User: Which surface does this nanobody cover on its target, small ribosomal subunit protein uS7 from Buchnera aphidicola subsp. Baizongia pistaciae?

Target: MPRRRGIGHRKILSDPKFSSEMVAKLINIIMVDGKKSIAEEIVYQALTMLAKKIGKPELEVLELALENVRPTVEVKSRRVGGSTYQVPIEVRPVRRHALAMRWIVHSARKRIDKSMIIRLSNELSDAIENKGSAVKKREDVHRMAEANKAFAHYRW

Starting nanobody: QVQLVESGGGSVQAGGSLRLSCVASGDIDRIDPVGWFRQAPGKEREGVAALHVEKGKTYYADSVKGRFTVSLDNAKNTVYLQMNSLKPEDTALYYCAALVRIGRRDDYSVYGVYWGQGTQVTVSA

Modelled complex:
């Protein structure tokens, strides 16, 4: 029996339940201390809860939420002479989904709901309605990028 | 809420001098840096000079270095642009702008830029 685990592992980036690279990435971002099965349960149950609430399939509700959080620009802090200023940078397409998911997860963790399942479902639900802390993060970053455009040429 | 008001523009012969003023009002404790910009007819807006309020560090575009001086009067909340040895190519609408901390979230601050309405400088040959 040839063990092609390296090749098969590299070719299969999707999660076992939905065969989705997006869901697999979200599970990895949520995972703590290598506890993948706990992260999988959180993500699957949150998406199922959200899908029932919205009336659409799990993958569709995830994409709807991520669409409203996905950035095209961000700001990078740069220190010059003891002062800090913000420099706008374009977000590479491959990084946009990862940033959106990180912002969703960080925002969900700050919610006061009793379980991470409920926190994640509610944050995603708010994102679909173009509200919540993750959407606000994207709006703030885009606003700062636009505002700092004027000072970007000063190599302070 | 920050408001910037420019003044001191006008017409001058080549070789002359002007001093522009930018008076800041509102939440001015949140301003850093402040800069002067200009836009000539048919050209894009460009940075001219800037000042870090806290550290006093200045920056000048190569085209104005040695001729223009930016300074701050804390007592009057006013940033000045002293323009000496003016050339016809310095003709432009001059703007004051400030980077301002406009809000704070739990784990980051939000920044924005405020612009004045501009003051015209015209340098004749």
């Amino acid at each position: 029996m040839p063990r092609r685990r390296g090749i098969g592992h590299r070719k299969i980036l999707s999660d076992p339940k939905f065969s989705s690279e997006m869901v697999a990435k979200l599970i990895n971002i949520i995972m703590v201390d290598g506890k993948k099965s706990i992260a999988e349960e959180i993500v699957y149950q949150a998406l199922t809860m959200l899908a029932k609430k919205i009336g659409k399939p799990e993958l569709e509700v995830l994409e709807l939420a991520l669409e409203n959080v996905r950035p095209t620009v961000e700001v990078k802090s740069r220190r010059v002479g003891g002062s800090t200023y913000q420099v706008p940078i374009e977000v590479r397409p491959v990084r946009r989904h990862a940033l959106a998911m990180r912002w969703i997860v960080h925002s969900a963790r700050k919610r006061i709901d009793k379980s991470m399942i409920i926190r994640l479902s509610n944050e995603l639900s708010d994102a679909i309605e173009n509200k919540g802390s993750a959407v606000k993060k994207r709006e703030d970053v885009h606003r700062m990028a636009e505002a700092n455009k004027a000072f970007a040429h000063y190599r302070w | 809420q920050v408001q910037l008001v420019e003044s001191g523009g006008g017409s001058v012969q080549a070789g002359g001098s002007l001093r522009l003023s930018c008076v800041a009002s509102g939440d001015i404790d949140r301003i850093d840096p402040v800069g002067w910009f200009r836009q000539a007819p048919g050209k894009e807006r460009e940075g001219v000079a800037a000042l870090h309020v806290e550290k006093g560090k200045t920056y000048y575009a190569d085209s104005v270095k040695g001729r223009f001086t930016v300074s701050l009067d804390n007592a009057k909340n006013t940033v000045y642009l002293q323009m000496n040895s003016l050339k016809p190519e310095d003709t432009a609408l001059y703007y004051c702008a400030a980077l301002v901390r406009i809000g704070r979230r739990d784990d980051y601050s939000v920044y924005g830029v405020y612009w004045g309405q501009g003051t015209q400088v015209t340098v004749s040959a």

Reply: Mainly a helix and the tail after it. The target's helix offers Asp140, Met144, Ala147 and Ala150, largely to CDR3, while its aromatic tail presents Phe151, Tyr154 and Trp156. Numbering is sequential along each chain, not by an antibody scheme. None of these binders has been made or tested, so every structure and binding effect is a prediction.

User: The first step is P33A, G35R and G112A. The binder's Pro33 rests on the target's Phe151 and Trp156, while Gly35 and Gly112 graze Phe151 and Ala147 respectively. Is binding stronger or weaker than in the parent, the best design so far?

Reply: Weaker, by prediction. The variant has no reliable placement on the target, and the loss cannot be assigned to any one substitution.

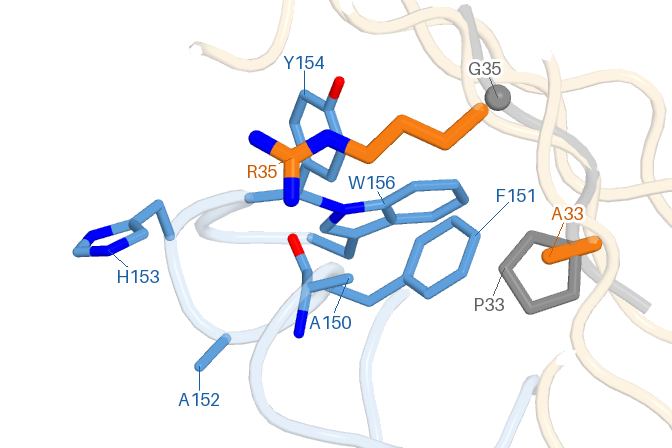
G35R and P33A near the target's Ala150, Phe151 and Trp156, with old side chains gray, new ones orange and target residues blue. Each close-up shows one of several predicted models, with close polar atoms joined by dashes; the discussion ignores those that don't recur across predictions.

User: Next come Y59S, R105Y and V113L. The binder's Tyr59 touches Tyr154, Arg105 forms a salt bridge with Asp140 near the like-charged Lys136 and Arg143, and Val113 contacts Ala147 and Phe151. Is this a gain-of-binding variant?

Reply: No, it is predicted to lose binding. Its pose is uncertain, though giving up both an aromatic contact and a salt bridge is a plausible cost.

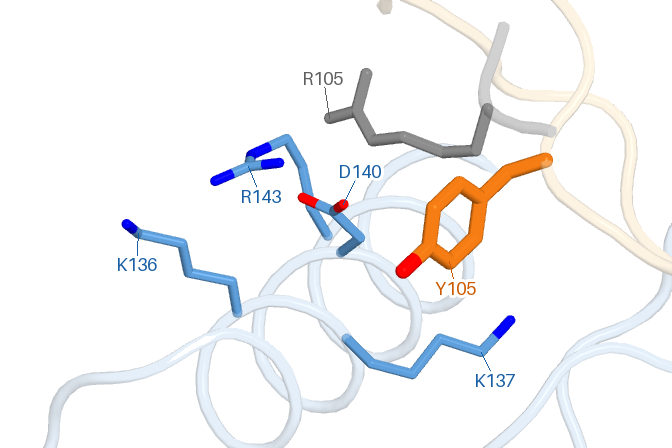
R105Y beside the target's Lys136, Asp140 and Arg143.

User: The binder's Ser109 only brushes the target's Met144. If S109P were built, would it beat the parent?

Reply: Probably not; it is expected to fall short, and no dependable pose emerges. Proline restricts the backbone and removes its amide hydrogen, which may not suit this point in CDR3.

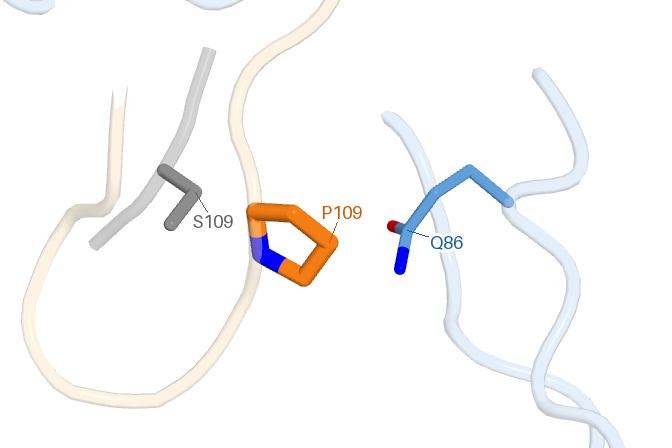
S109P with the target's Gln86.

User: Take Y108L, Y111D and G112P. The binder's Tyr108 hydrogen-bonds to Asp140 and lies against Lys137, Tyr111 rests on Met144, and Gly112 grazes Ala147. Do these disrupt association?

Reply: Yes, predicted association suffers. The new contacts cannot be read, but leucine lacks the hydrogen-bonding hydroxyl, and aspartate may be a poor neighbour for nonpolar Met144.

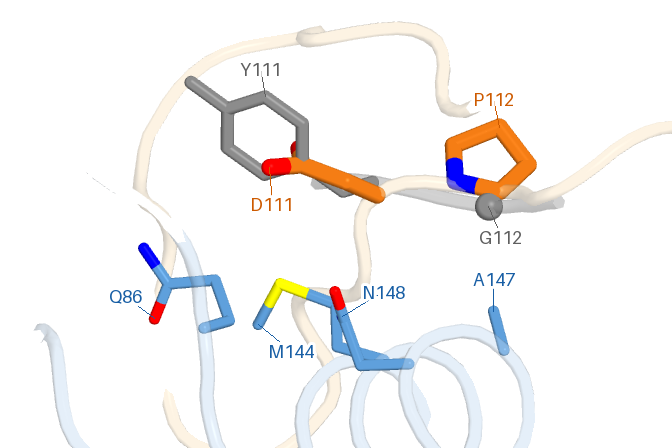
Y111D and G112P near the target's Met144 and Ala147.

User: Now G35I, H52W and V113L. The binder's Gly35 skims Phe151, His52 touches Ser83 and Trp156, and Val113 sits on Ala147 and Phe151. Which binds more tightly, variant or parent?

Reply: The parent, according to the predictions. The variant does not settle into a clear position, so the cause remains open.

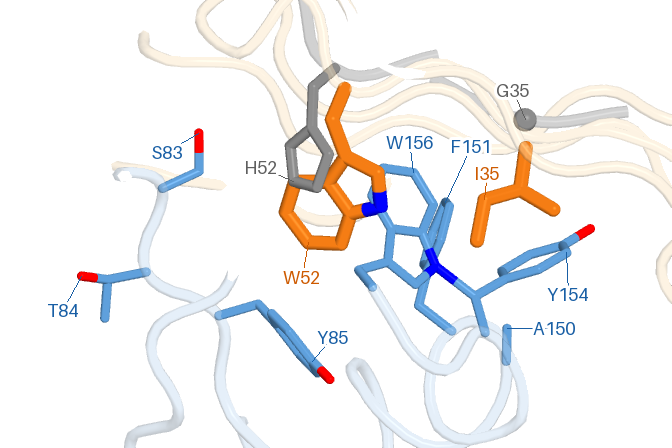
H52W and G35I with the target's Ser83, Phe151 and Trp156.

User: What of H52I, K57M and R105D? The binder's His52 meets Ser83 and Trp156, Lys57 has no steady partner, and Arg105 pairs with Asp140. Do they favour or disfavour binding?

Reply: They disfavour predicted binding. No trustworthy pose shows why, but aspartate at 105 could turn attraction to the target's Asp140 into repulsion.

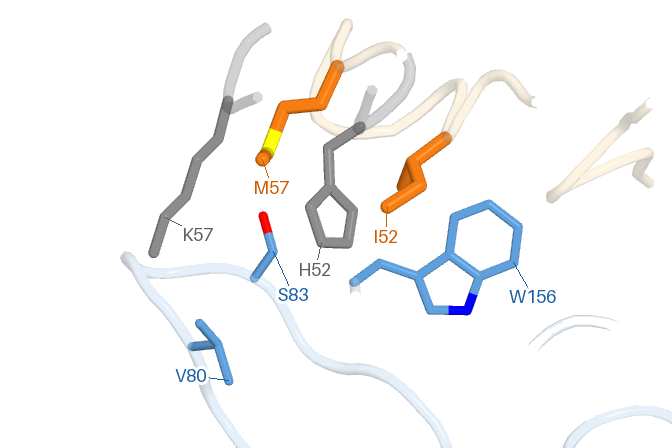
H52I and K57M near the target's Val80, Ser83 and Trp156.

User: Consider K55M, K57Q and V113I. The binder's Lys55 touches Gly82, Lys57 makes no lasting contact, and Val113 meets Ala147 and Phe151. Stronger or weaker?

Reply: Neither; predicted binding is about equal, and the parent stays. Isoleucine preserves valine's branched, nonpolar character, which may make it tolerable, although the pose is too uncertain to tell.

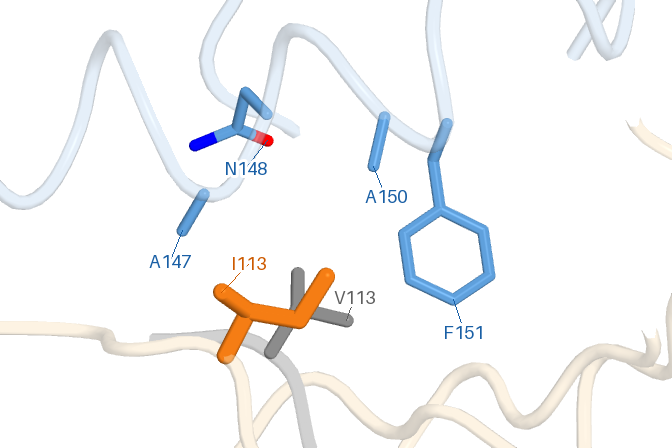
V113I beside the target's Ala147, Ala150 and Phe151.

User: P33V alone replaces the binder's proline against Phe151 and Trp156. Does that count as a gain of binding?

Reply: No, the prediction is a loss, with no well-defined pose. Branched valine may fit awkwardly beside those target rings.

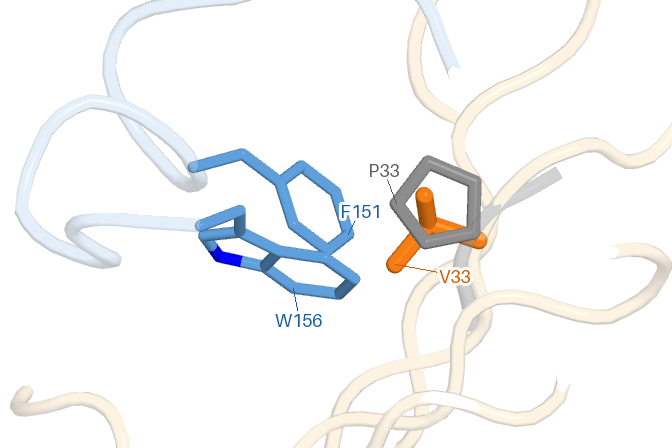
P33V with the target's Phe151 and Trp156.

User: Then P33A, S109M and Y111P. The binder's Pro33 contacts Phe151 and Trp156, Ser109 brushes Met144, and Tyr111 leans on Met144. Would this variant, if made, outdo the parent?

Reply: Most likely, yes; it is predicted to bind better and becomes the parent. Ala33 keeps both aromatic contacts, Met109 only brushes Met144, and Pro111 covers both Met144 and Ala147. The binder's Tyr108 also reaches Met144, though its Asp107 loses a salt bridge with Lys110 and its framework loses contacts with Tyr154. A compact proline may seat CDR3 better on the helix's nonpolar face, but its contribution is not isolated.

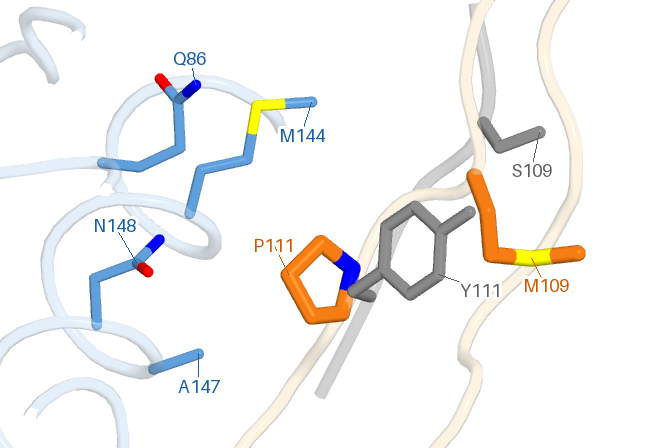
Y111P and S109M near the target's Met144 and Ala147.

User: On that parent come Y59W, L99T and V113Q. The binder's Tyr59 touches Tyr154, Leu99 touches Phe151, and Val113 spans Ala147 and Phe151. Is association disrupted?

Reply: Yes, severely in the predictions, and no clear docking remains. Threonine and glutamine put polar groups where hydrocarbon meets the target's Phe151, a likely penalty, though Trp59 could also contribute.

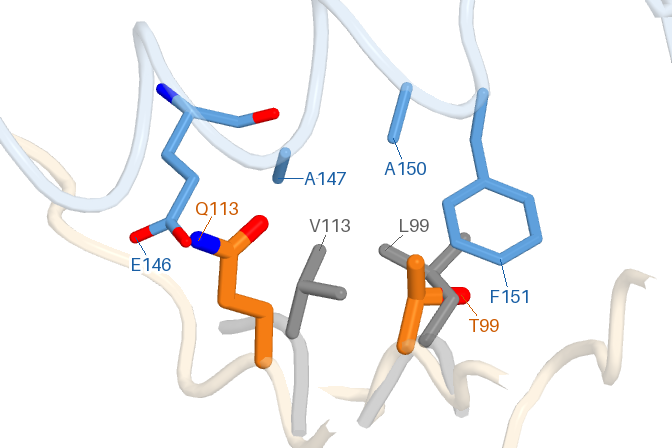
V113Q and L99T with the target's Ala147, Ala150 and Phe151.

User: With H52L, Y59A and R105L, the binder changes His52 against Trp156, Tyr59 against Tyr154, and Arg105, the partner of Asp140. Is the variant or the parent the tighter binder?

Reply: The parent, by a wide predicted margin. The variant's placement is unreliable. As with tyrosine and aspartate earlier, leucine at 105 cannot keep the salt bridge, but other substitutions accompany it each time.

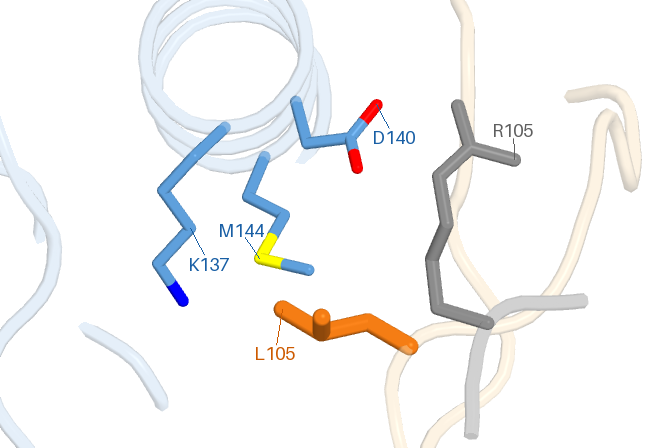
R105L near the target's Lys137, Asp140 and Met144.

User: Next are D32K, G35R and R101I. The binder's Asp32 and Arg101 have no steady target contact, and Gly35 just skims Phe151. Is binding favoured or disfavoured?

Reply: Favoured, in the models, and all three carry forward. Arg35 hydrogen-bonds to the backbone of the target's Ala150 and lies against Phe151 and His153. Lys32 meets Tyr154, while Ile101 has no regular partner here. The binder's Ala33, His52 and Leu99 also gain Tyr154, as Ala33 leaves Trp156. Arginine's reach and hydrogen-bond donors plausibly suit the helix end, yet G35R also appears in the weaker first variant, so its surroundings may matter.

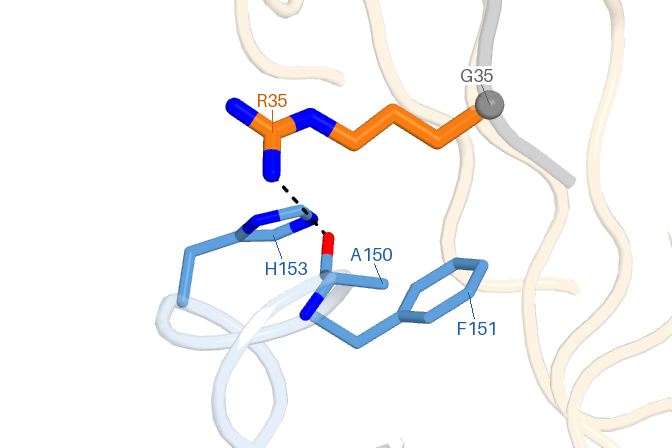
G35R with the target's Ala150, Phe151 and His153.

User: Now A50G, Y59H and A98V. In this parent, Ala50 grazes the target's His153, Tyr59 rests on it, and Ala98 grazes Phe151. Stronger binding or weaker?

Reply: Weaker, as computed. Gly50 and His59 only skim Trp156, and Val98 still just grazes Phe151. The binder's Arg35 and His52 pick up Trp156, but Lys32 loses Tyr154, and Leu99 loses both Tyr154 and Trp156. The tail seems to shift into a less favourable grip.

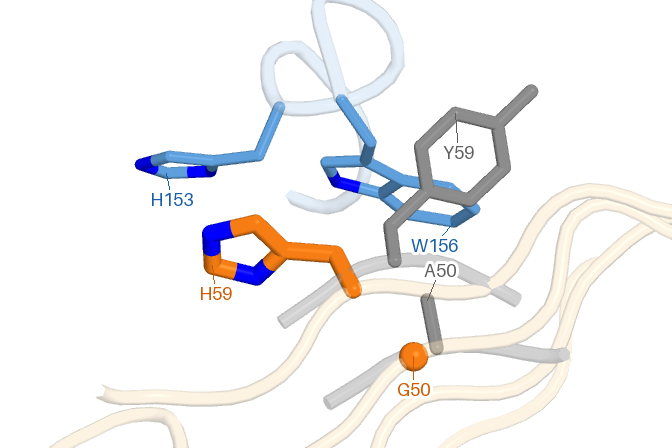
Y59H and A50G near the target's His153 and Trp156.

User: The binder's Gly112 now has no consistent target contact. Is G112A a gain-of-binding variant?

Reply: Yes, it gains predicted binding and becomes the parent. Ala112 merely brushes the target's Arg143, but the binder's Val113 now contacts Glu146 and Trp115 hydrogen-bonds to it. Alanine may steady CDR3 so that its neighbours fit better. The first step includes G112A too and fares worse, so the benefit may depend on context, perhaps the adjacent Pro111.

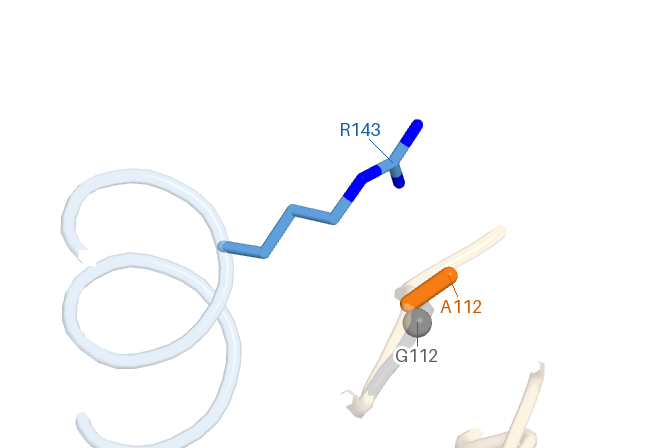
G112A beside the target's Arg143.

User: The binder's Tyr108 hydrogen-bonds to Asp140 and lies against it and Met144. Supposing Y108I were built, would it beat the parent?

Reply: Probably not; it is predicted to fall far short. Ile108 keeps no steady target contact. Tyrosine's long ring and hydroxyl appear to serve Met144 and Asp140 together, which a shorter aliphatic side chain cannot do. That also fits the weaker variant containing Y108L.

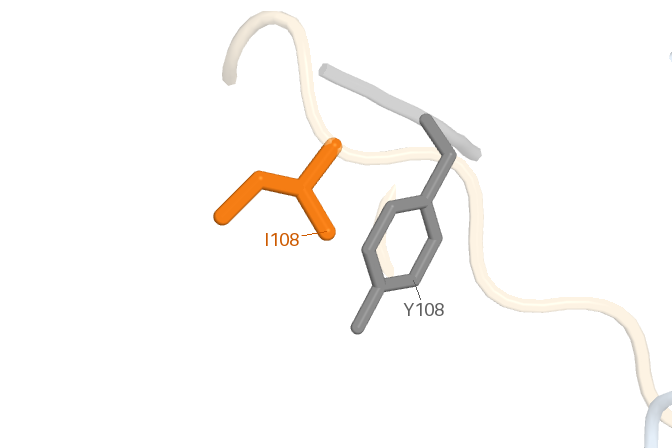
Y108I, with the parent laid onto the variant's pose and no target residue drawn.

User: Which design is best overall?

Reply: The one carrying D32K, P33A, G35R, R101I, S109M, Y111P and G112A. Its predicted binding is far better than the starting design's, though the modelled interface is only moderately certain.

Final nanobody: QVQLVESGGGSVQAGGSLRLSCVASGDIDRIKAVRWFRQAPGKEREGVAALHVEKGKTYYADSVKGRFTVSLDNAKNTVYLQMNSLKPEDTALYYCAALVIIGRRDDYMVPAVYWGQGTQVTVSA

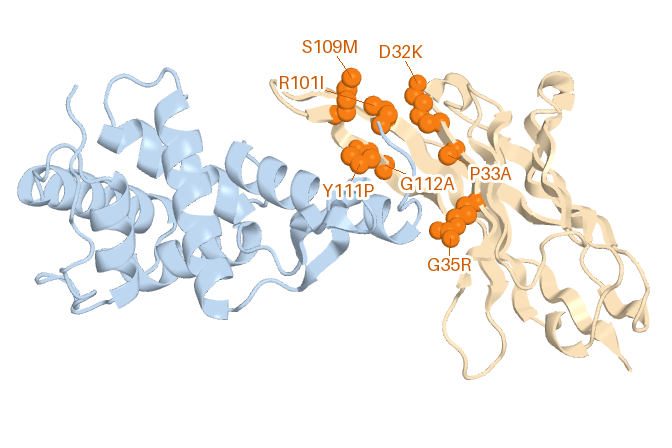
The whole final complex, with the target pale blue, the binder pale orange and side chains that differ from the start as orange spheres.

User: What does this target want from a binder?

Reply: The predictions favour polar partners for the helix's acidic residues: the binder's Tyr108 and Arg105 at Asp140, and Trp115 at Glu146. Tyr108 has the most direct support. Along the nonpolar face of Met144, Ala147 and Ala150, they favour compact Pro111 and Val113, with Ala112 between them.

The target's aromatic tail is best modelled against the binder's small Ala33, nonpolar Leu99 and Ile101, and Lys32 and His52 at Tyr154. The binder's Arg35 adds a hydrogen bond to Ala150's backbone.

The predictions argue against isoleucine at binder position 108, proline at 109 and valine at 33. Less certainly, since these come in combinations, they discourage polar residues at 99 and 113, losing the positive charge at 105, and replacing Tyr59.